The target was a cysteine hydrolase from Pseudomonadota.

Target sequence: MYPSPWSNKRSDKARSAGAPIFLARHIGPAGSPIEPDSPLTMVAQELKLLGGEVVFEKRRANAFEMTGLADNLRSRGATGVVITGMKTQYCVDSTCRAARDLGFDAVLVAEGHTCSDTPMMKAKDIVAHHNATLDGPFCRLVRAEEWNF

Starting minibinder sequence: QKKKYSEEEKKLLKEALKNTPKVIEKRYKKSEELEKELAKAKKEGDEEEIKKIRLKFVKYHNFNQIIFAKLQ

Structure prediction before any mutation:
Amino acid sequence: MYPSPWSNKRSDKARSAGAPIFLARHIGPAGSPIEPDSPLTMVAQELKLLGGEVVFEKRRANAFEMTGLADNLRSRGATGVVITGMKTQYCVDSTCRAARDLGFDAVLVAEGHTCSDTPMMKAKDIVAHHNATLDGPFCRLVRAEEWNF
Amino acid sequence: QKKKYSEEEKKLLKEALKNTPKVIEKRYKKSEELEKELAKAKKEGDEEEIKKIRLKFVKYHNFNQIIFAKLQ
């Protein structure tokens, strides 16, 4: 896997690489802070934990939507996904539900996602609410320390 | 098709997974600090500081997801 920065052409080629970890860059519309050419879309350096991670671009909260992620996972023999990241009530929620709908075993790491406070709720309560809501019908909730690959 | 991770792969994936909560928590705390700074800058009407903070805010509130393939 190349180190950053990442491009659409590289993301397509990197899909065929052997790395078992996928890092999503969320690309926003033109004129937004995360427009296609914005350096603010780059994967945060602290998320590159091992090297060889597959970096791909997504444009919706659902990491599977129009990204080729499902095909890449299936080509590797993956039957499920272990999901972490940001933001809990947006990308994480959407991706969990989509993974289940696509037939994957969806596994959510209880302490592996977060978000910002909203006017209505503190981030910790949003996280706890989503863990409770998603666990069972939409995913299997696990703790990072207790999960084994 | 690959059916299982090797013991070495399992170790590397477990390490990465265990580190993810720390990274996520650190980014949340940073974004919380920036939200407070932004609120102050808005109250004071400091347009240059607002712009500066918004750029920092987006950097720490990006929508990165880390997704690990699960084999049987």

All structures and effects on binding described here were computed, not measured, and may be mistaken.

The first design, N19H, ranked level with the starting binder, which remained the template (the best design so far). Asn19, in the binder's first helix, had only grazed target Leu49. The histidine ring reached target Trp6 instead, to no evident benefit.

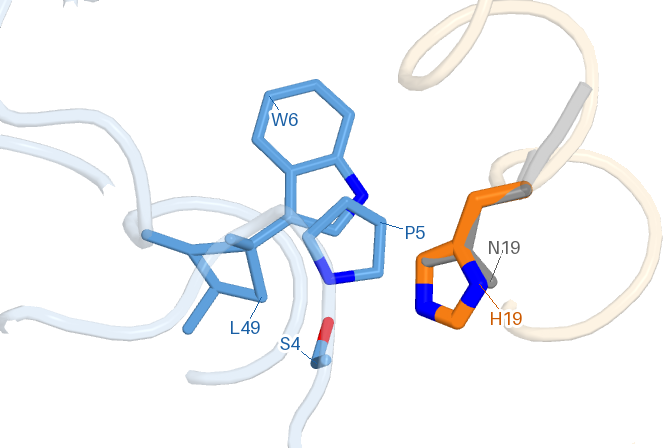
Close-up of N19H near target Trp6 and Leu49, with the old side chain in gray, the new one in orange and target residues in blue. Throughout, dashed lines are the polar contacts of just the one model drawn; the text counts only contacts that most of the models share.

N64P was predicted to be tolerated and was not retained. Asn64, in the loop before the binder's strand, had touched target Leu47 and formed a backbone hydrogen bond with target Met86. Proline lost that bond but added contact with target Leu23 and Ala24, possibly an even trade.

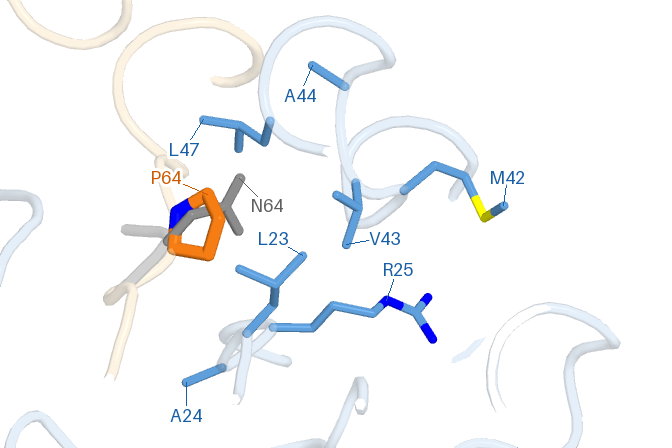
N64P with target Leu23, Ala24 and Leu47.

The K10M swap left predicted affinity about the same. Both lysine and methionine lay against target Phe149, suggesting that this first-helix contact needed a long aliphatic chain more than a charge.

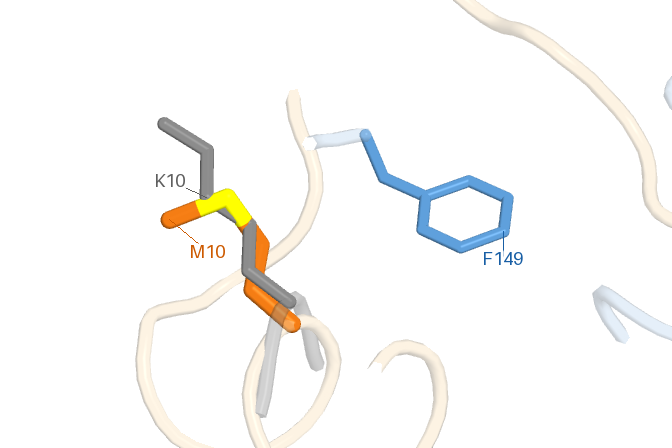
K10M beside target Phe149.

L12Y/Y60S/Q65E had a neutral predicted effect. Binder Tyr12 kept the leucine's contact with target Leu50 and extended to Ala19, Ile21 and the Gly51 backbone, while Ser60 gave up a marginal contact with target Met86. On the strand, Glu65 preserved the glutamine's hydrogen bond to target Thr95 and added a salt bridge to Lys58. Since burying a charge is costly, that bridge may have brought little net gain.

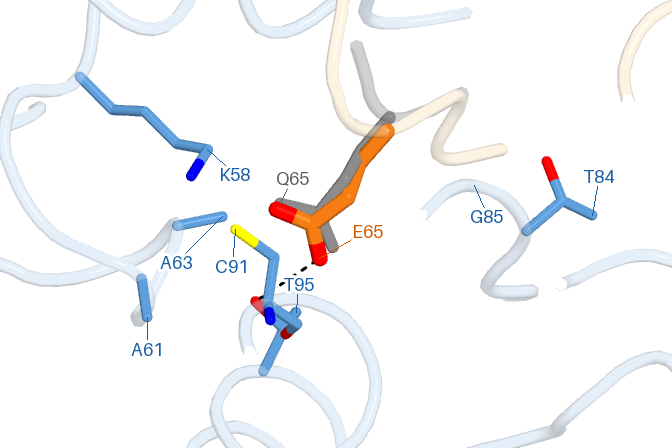
Q65E among target Lys58, Cys91 and Thr95.

L13I/F63Y/K70F ranked lower than the template. In the first helix, Ile13 lost the leucine's contact with target Ile21, whereas loop residue Tyr63 kept the phenylalanine's partners. At the strand's end, Phe70 touched more hydrophobic surface than lysine had but forfeited the salt bridge to target Asp105. Leaving that acid unpaired was a plausible cost, although no swap was tested alone.

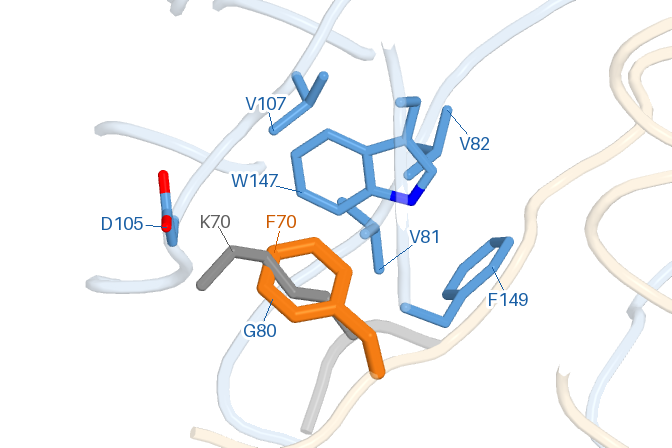
K70F with target Asp105, Val107, Trp147 and Phe149.

Predicted affinity increased with N64P/Q65L/A69V, which became the template. Binder Pro64 again traded its backbone bond for nonpolar contacts. Leu65 replaced the glutamine's hydrogen bond to target Thr95 with packing against Cys91, Val92 and Thr95. Val69 kept the alanine's backbone bond to target Pro20, and its side chain now met Pro20, Phe22, Leu73 and Arg76. Valine favors strands and may have filled space left by alanine, but the individual contributions were unresolved.

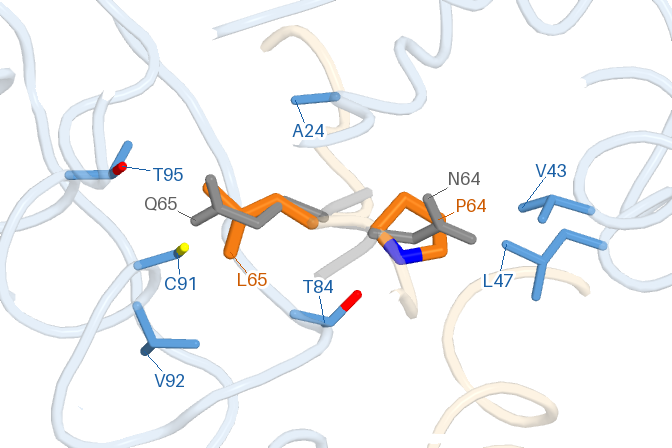
Q65L and N64P with target Ala24, Leu47, Cys91, Val92 and Thr95.

H61E was predicted to be advantageous and was carried forward. His61, at the end of the binder's second helix, had hydrogen-bonded to target Ser116. Glutamate kept that bond while lying against target Lys87 and forming a salt bridge with it. As the only swap, it accounted for the gain, perhaps because a flexible polar side chain fitted between these residues better than a ring.

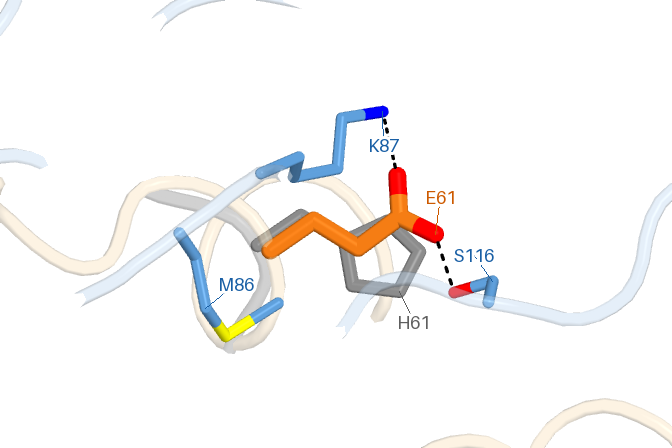
H61E with target Lys87 and Ser116.

The rank was essentially unchanged by V23H/R27I, both in the first helix. Binder Val23 had skimmed target Glu46 and Leu47, whereas histidine rested against Leu47 and Lys48 and bonded to the Lys48 backbone. Ile27 kept the arginine's contact with target Met86 but lost its salt bridge to Glu46. The gain and loss may have canceled.

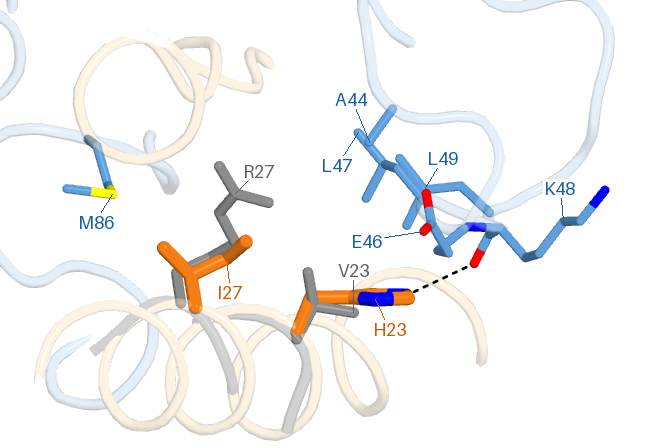
V23H and R27I near target Glu46, Leu47, Lys48 and Met86.

K14R/F63H/Q72S was less likely to bind, by the model. Binder Lys14 had hydrogen-bonded to target Asn148 and the backbones of Ala144, Glu145 and Trp147; arginine kept only the Trp147 bond. His63 exchanged the phenylalanine's contact with target Leu47 for one with Lys87, and the terminal position 72 remained peripheral. A poorer fit of arginine among the backbone carbonyls, or reduced hydrophobic burial at binder position 63, could explain the decline.

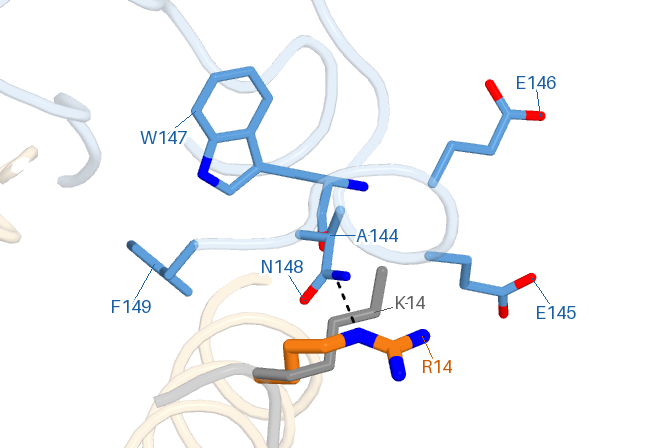
K14R with target Ala144, Glu145, Trp147 and Asn148.

P21V/Y60L ranked higher and became the template. Binder Val21 kept the proline's contact with target Glu111 but not Ala144, and Leu60, like the tyrosine, scarcely reached target Met86. These contacts did not explain the gain. Removing a proline may have regularized the first helix, where Val23 gained contact with target Leu47 and Tyr28 with target Thr114 and Lys124, but neither swap was isolated.

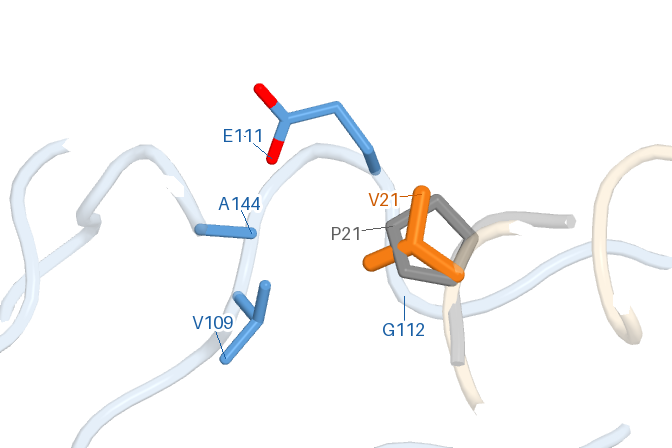
P21V near target Glu111 and Ala144.

Q1S/Y28A/A39E was predicted to be tolerated, with no advantage. Binder Ser1 stayed against target Arg76, its hydrogen bond moving from the backbone of Ser75 to that of Arg76. Ala28 retained target Thr114 but lost the tyrosine's contacts with Ala123 and Lys124, which therefore seemed dispensable. Binder position 39 made no lasting contact in either form.

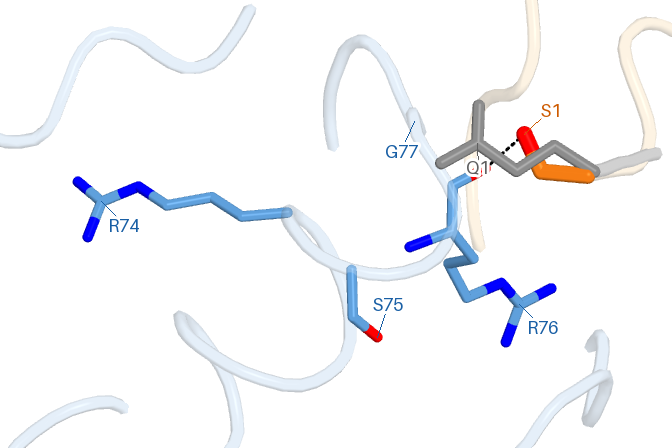
Q1S beside target Ser75 and Arg76.

The predicted effect of I67Y/V69M was negative, although both strand residues kept their backbone bonds. The side chain of binder Ile67 had contacted target Val81; tyrosine also pressed against Phe22, Phe56, Ala63, Leu69, Ile83 and Thr95. Binder Met69 exchanged the valine's contact with target Phe22 for Ala78. The extra bulk may have crowded the site, and both swaps removed β-branched residues well suited to a strand.

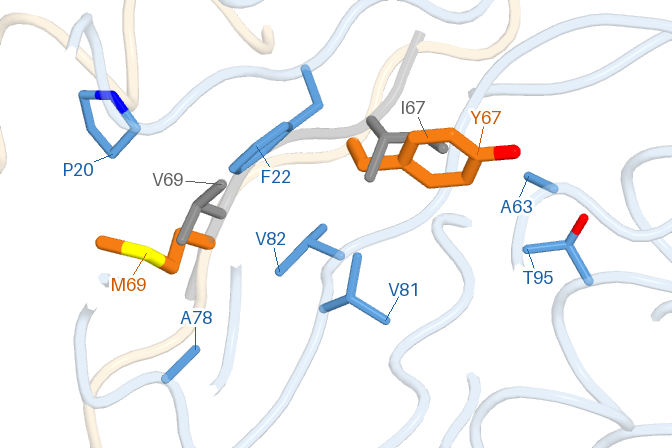
I67Y and V69M among target Pro20, Phe22, Ala63, Ala78, Val81 and Thr95.

With V21Y/I24Q/L71Y, predicted affinity decreased. Binder Tyr21 touched target Glu111 as valine had, and Tyr71 spread from target Ala78 to Arg76 and Gly77. Ile24, in the first helix, had covered target Gly85 and the Gly112–Thr114 loop; glutamine covered less but hydrogen-bonded to the loop's backbone. Those bonds may not have repaid the cost of burying an amide, though either tyrosine could also have contributed.

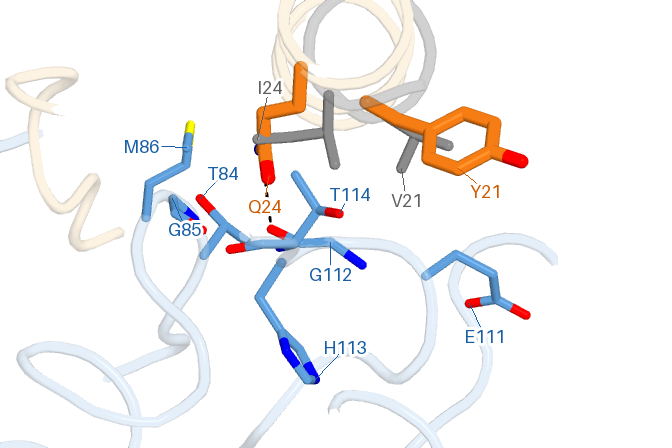
I24Q and V21Y with target Gly85, Glu111, Gly112, His113 and Thr114.

L13K/L60P was predicted to be damaging. Binder Leu13 had sat among target Ile21, Leu50 and Phe149. Lysine lost Leu50 and bonded to the target Ala19 backbone, bringing a charge into hydrophobic surroundings. Binder Pro60 touched target Lys87 in place of the leucine's faint contact with Met86, but may have distorted the second helix. Either swap could have been responsible.

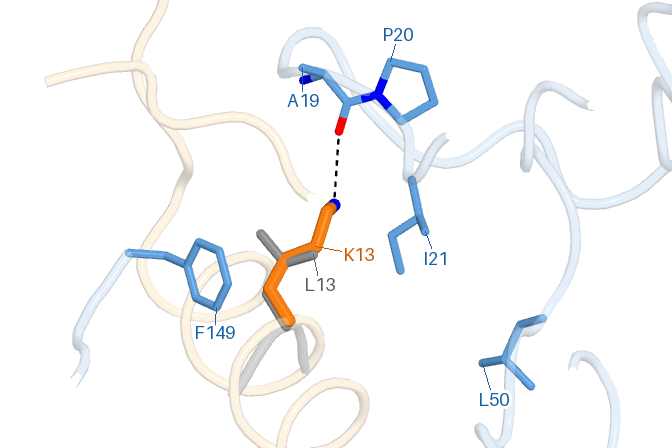
L13K with target Ala19, Ile21, Leu50 and Phe149.

L12R ranked alongside the template. Arginine preserved the leucine's contact with target Leu50 and added a hydrogen bond to its backbone. Binder position 12 probably lay at the edge of the hydrophobic patch, where a charged tip could remain solvated.

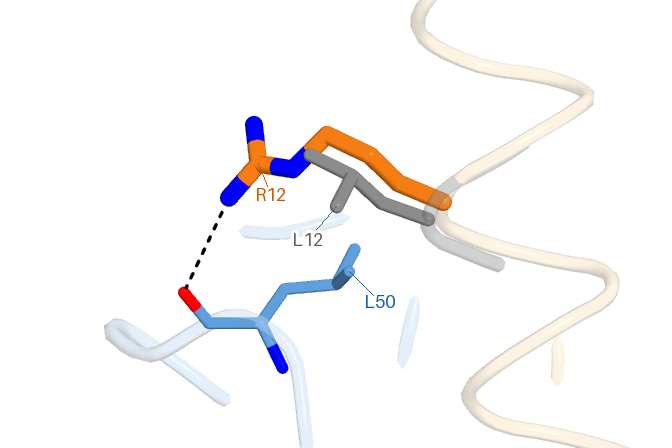
L12R beside target Leu50.

E61N/L65Q made no appreciable difference to predicted affinity. Binder Asn61 lost the salt bridge but still touched target Lys87 and hydrogen-bonded to Ser116. Gln65 gave up the leucine's contact with target Val92 for hydrogen bonds to Thr95 and the Cys91 backbone. Unless the swaps offset each other, neither the charge at binder position 61 nor the leucine at 65 was essential.

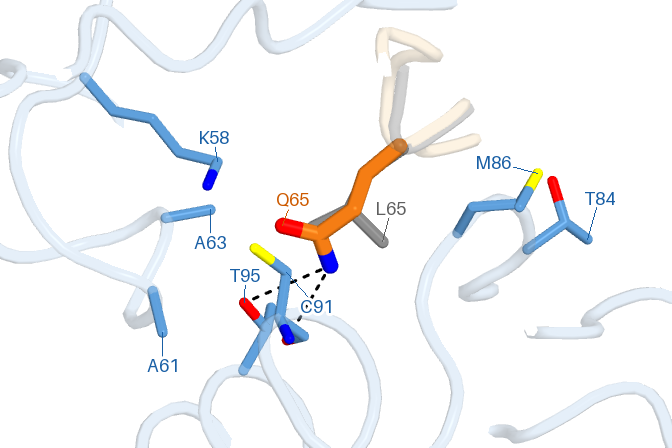
L65Q with target Cys91 and Thr95.

I67W/F68M ranked below the template. Binder Trp67 reached beyond target Val81 to Phe22, Ala63, Phe64, Leu69, Ile83 and Thr95. On the strand's opposite face, Met68 kept the phenylalanine's contacts with target Ile21 and Phe149 but lost side-chain contact with Val82. As with tyrosine, a large ring at binder position 67 may have been too bulky, though the loss of the Phe68 ring was an alternative explanation.

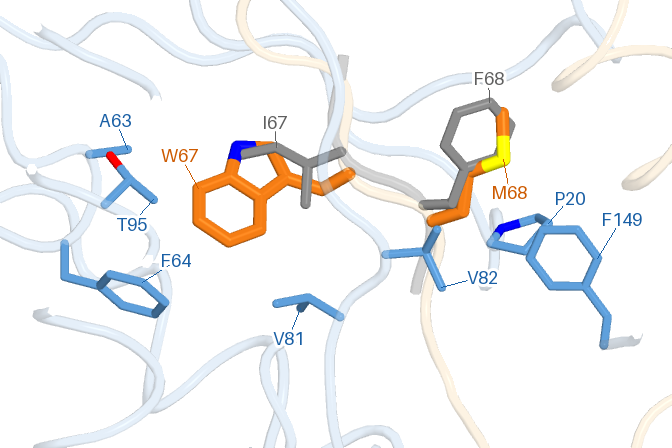
I67W and F68M among target Ala63, Phe64, Val81, Val82, Thr95 and Phe149.

I66L was about as likely to bind as the template, by the model. Leucine kept the isoleucine's contacts with target Leu23 and Leu47 and its backbone pairing with Thr84, while also reaching Leu49. This strand position apparently accommodated either isomer.

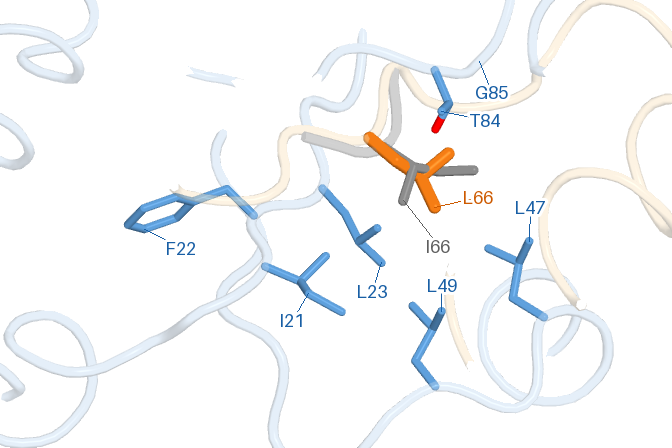
I66L with target Leu23, Leu47, Leu49 and Thr84.

L12E/E61N had no clear predicted effect. Binder Glu12 largely withdrew from target Leu50, consistent with a permissive edge position. Asn61 again held target Lys87 and Ser116 without a salt bridge, suggesting that the benefit of replacing histidine owed more to fit than to charge.

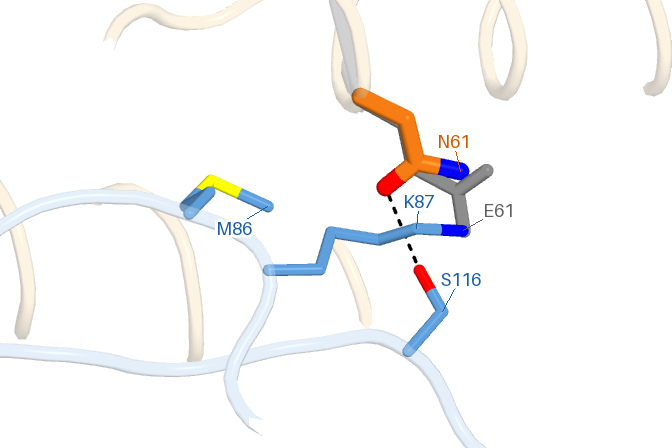
E61N with target Lys87 and Ser116.

The best design overall carried P21V/Y60L/H61E/N64P/Q65L/A69V. It ranked far higher than the starting binder, and its interface was predicted with confidence.

Final sequence: QKKKYSEEEKKLLKEALKNTVKVIEKRYKKSEELEKELAKAKKEGDEEEIKKIRLKFVKLENFPLIIFVKLQ

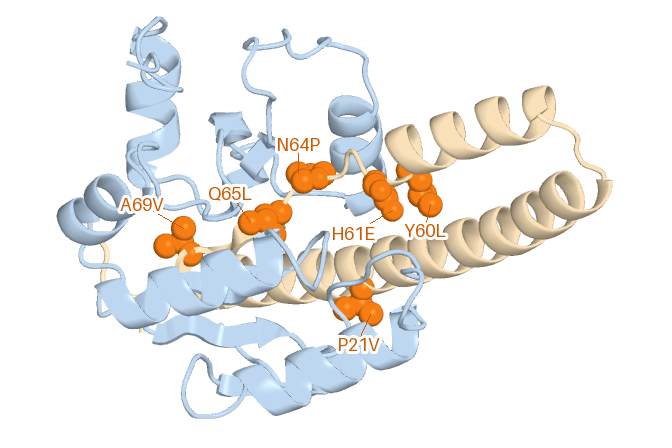
The final complex, with the target in pale blue, the binder in pale orange and side chains that differ from the start as orange spheres.

Overall, the predictions favored a binder strand, residues 65–70, paired through its backbone with target Pro20–Ala24 on one side and Thr79–Thr84 on the other. Its preferred side chains were medium-sized and aliphatic at 66 and 67, phenylalanine at 68, valine at 69 and lysine at 70, opposite target Asp105. Binder position 65 accepted leucine or a polar residue able to bond to target Thr95.

The favored first helix lacked proline at 21 and presented hydrophobic Leu13, Leu17 and Ile24, with Lys14 directed at the target's C-terminal backbone. At binder position 61, glutamate or asparagine suited target Lys87 and Ser116. Binder positions 10, 12, 19 and 28 were permissive.

The predictions disfavored designs with large aromatics at binder position 67, polar residues at 13 or 24, proline at 60, or replacements for Lys14 or Lys70, although each of these was seen only alongside other swaps. Additional contacts alone did not reliably raise predicted affinity.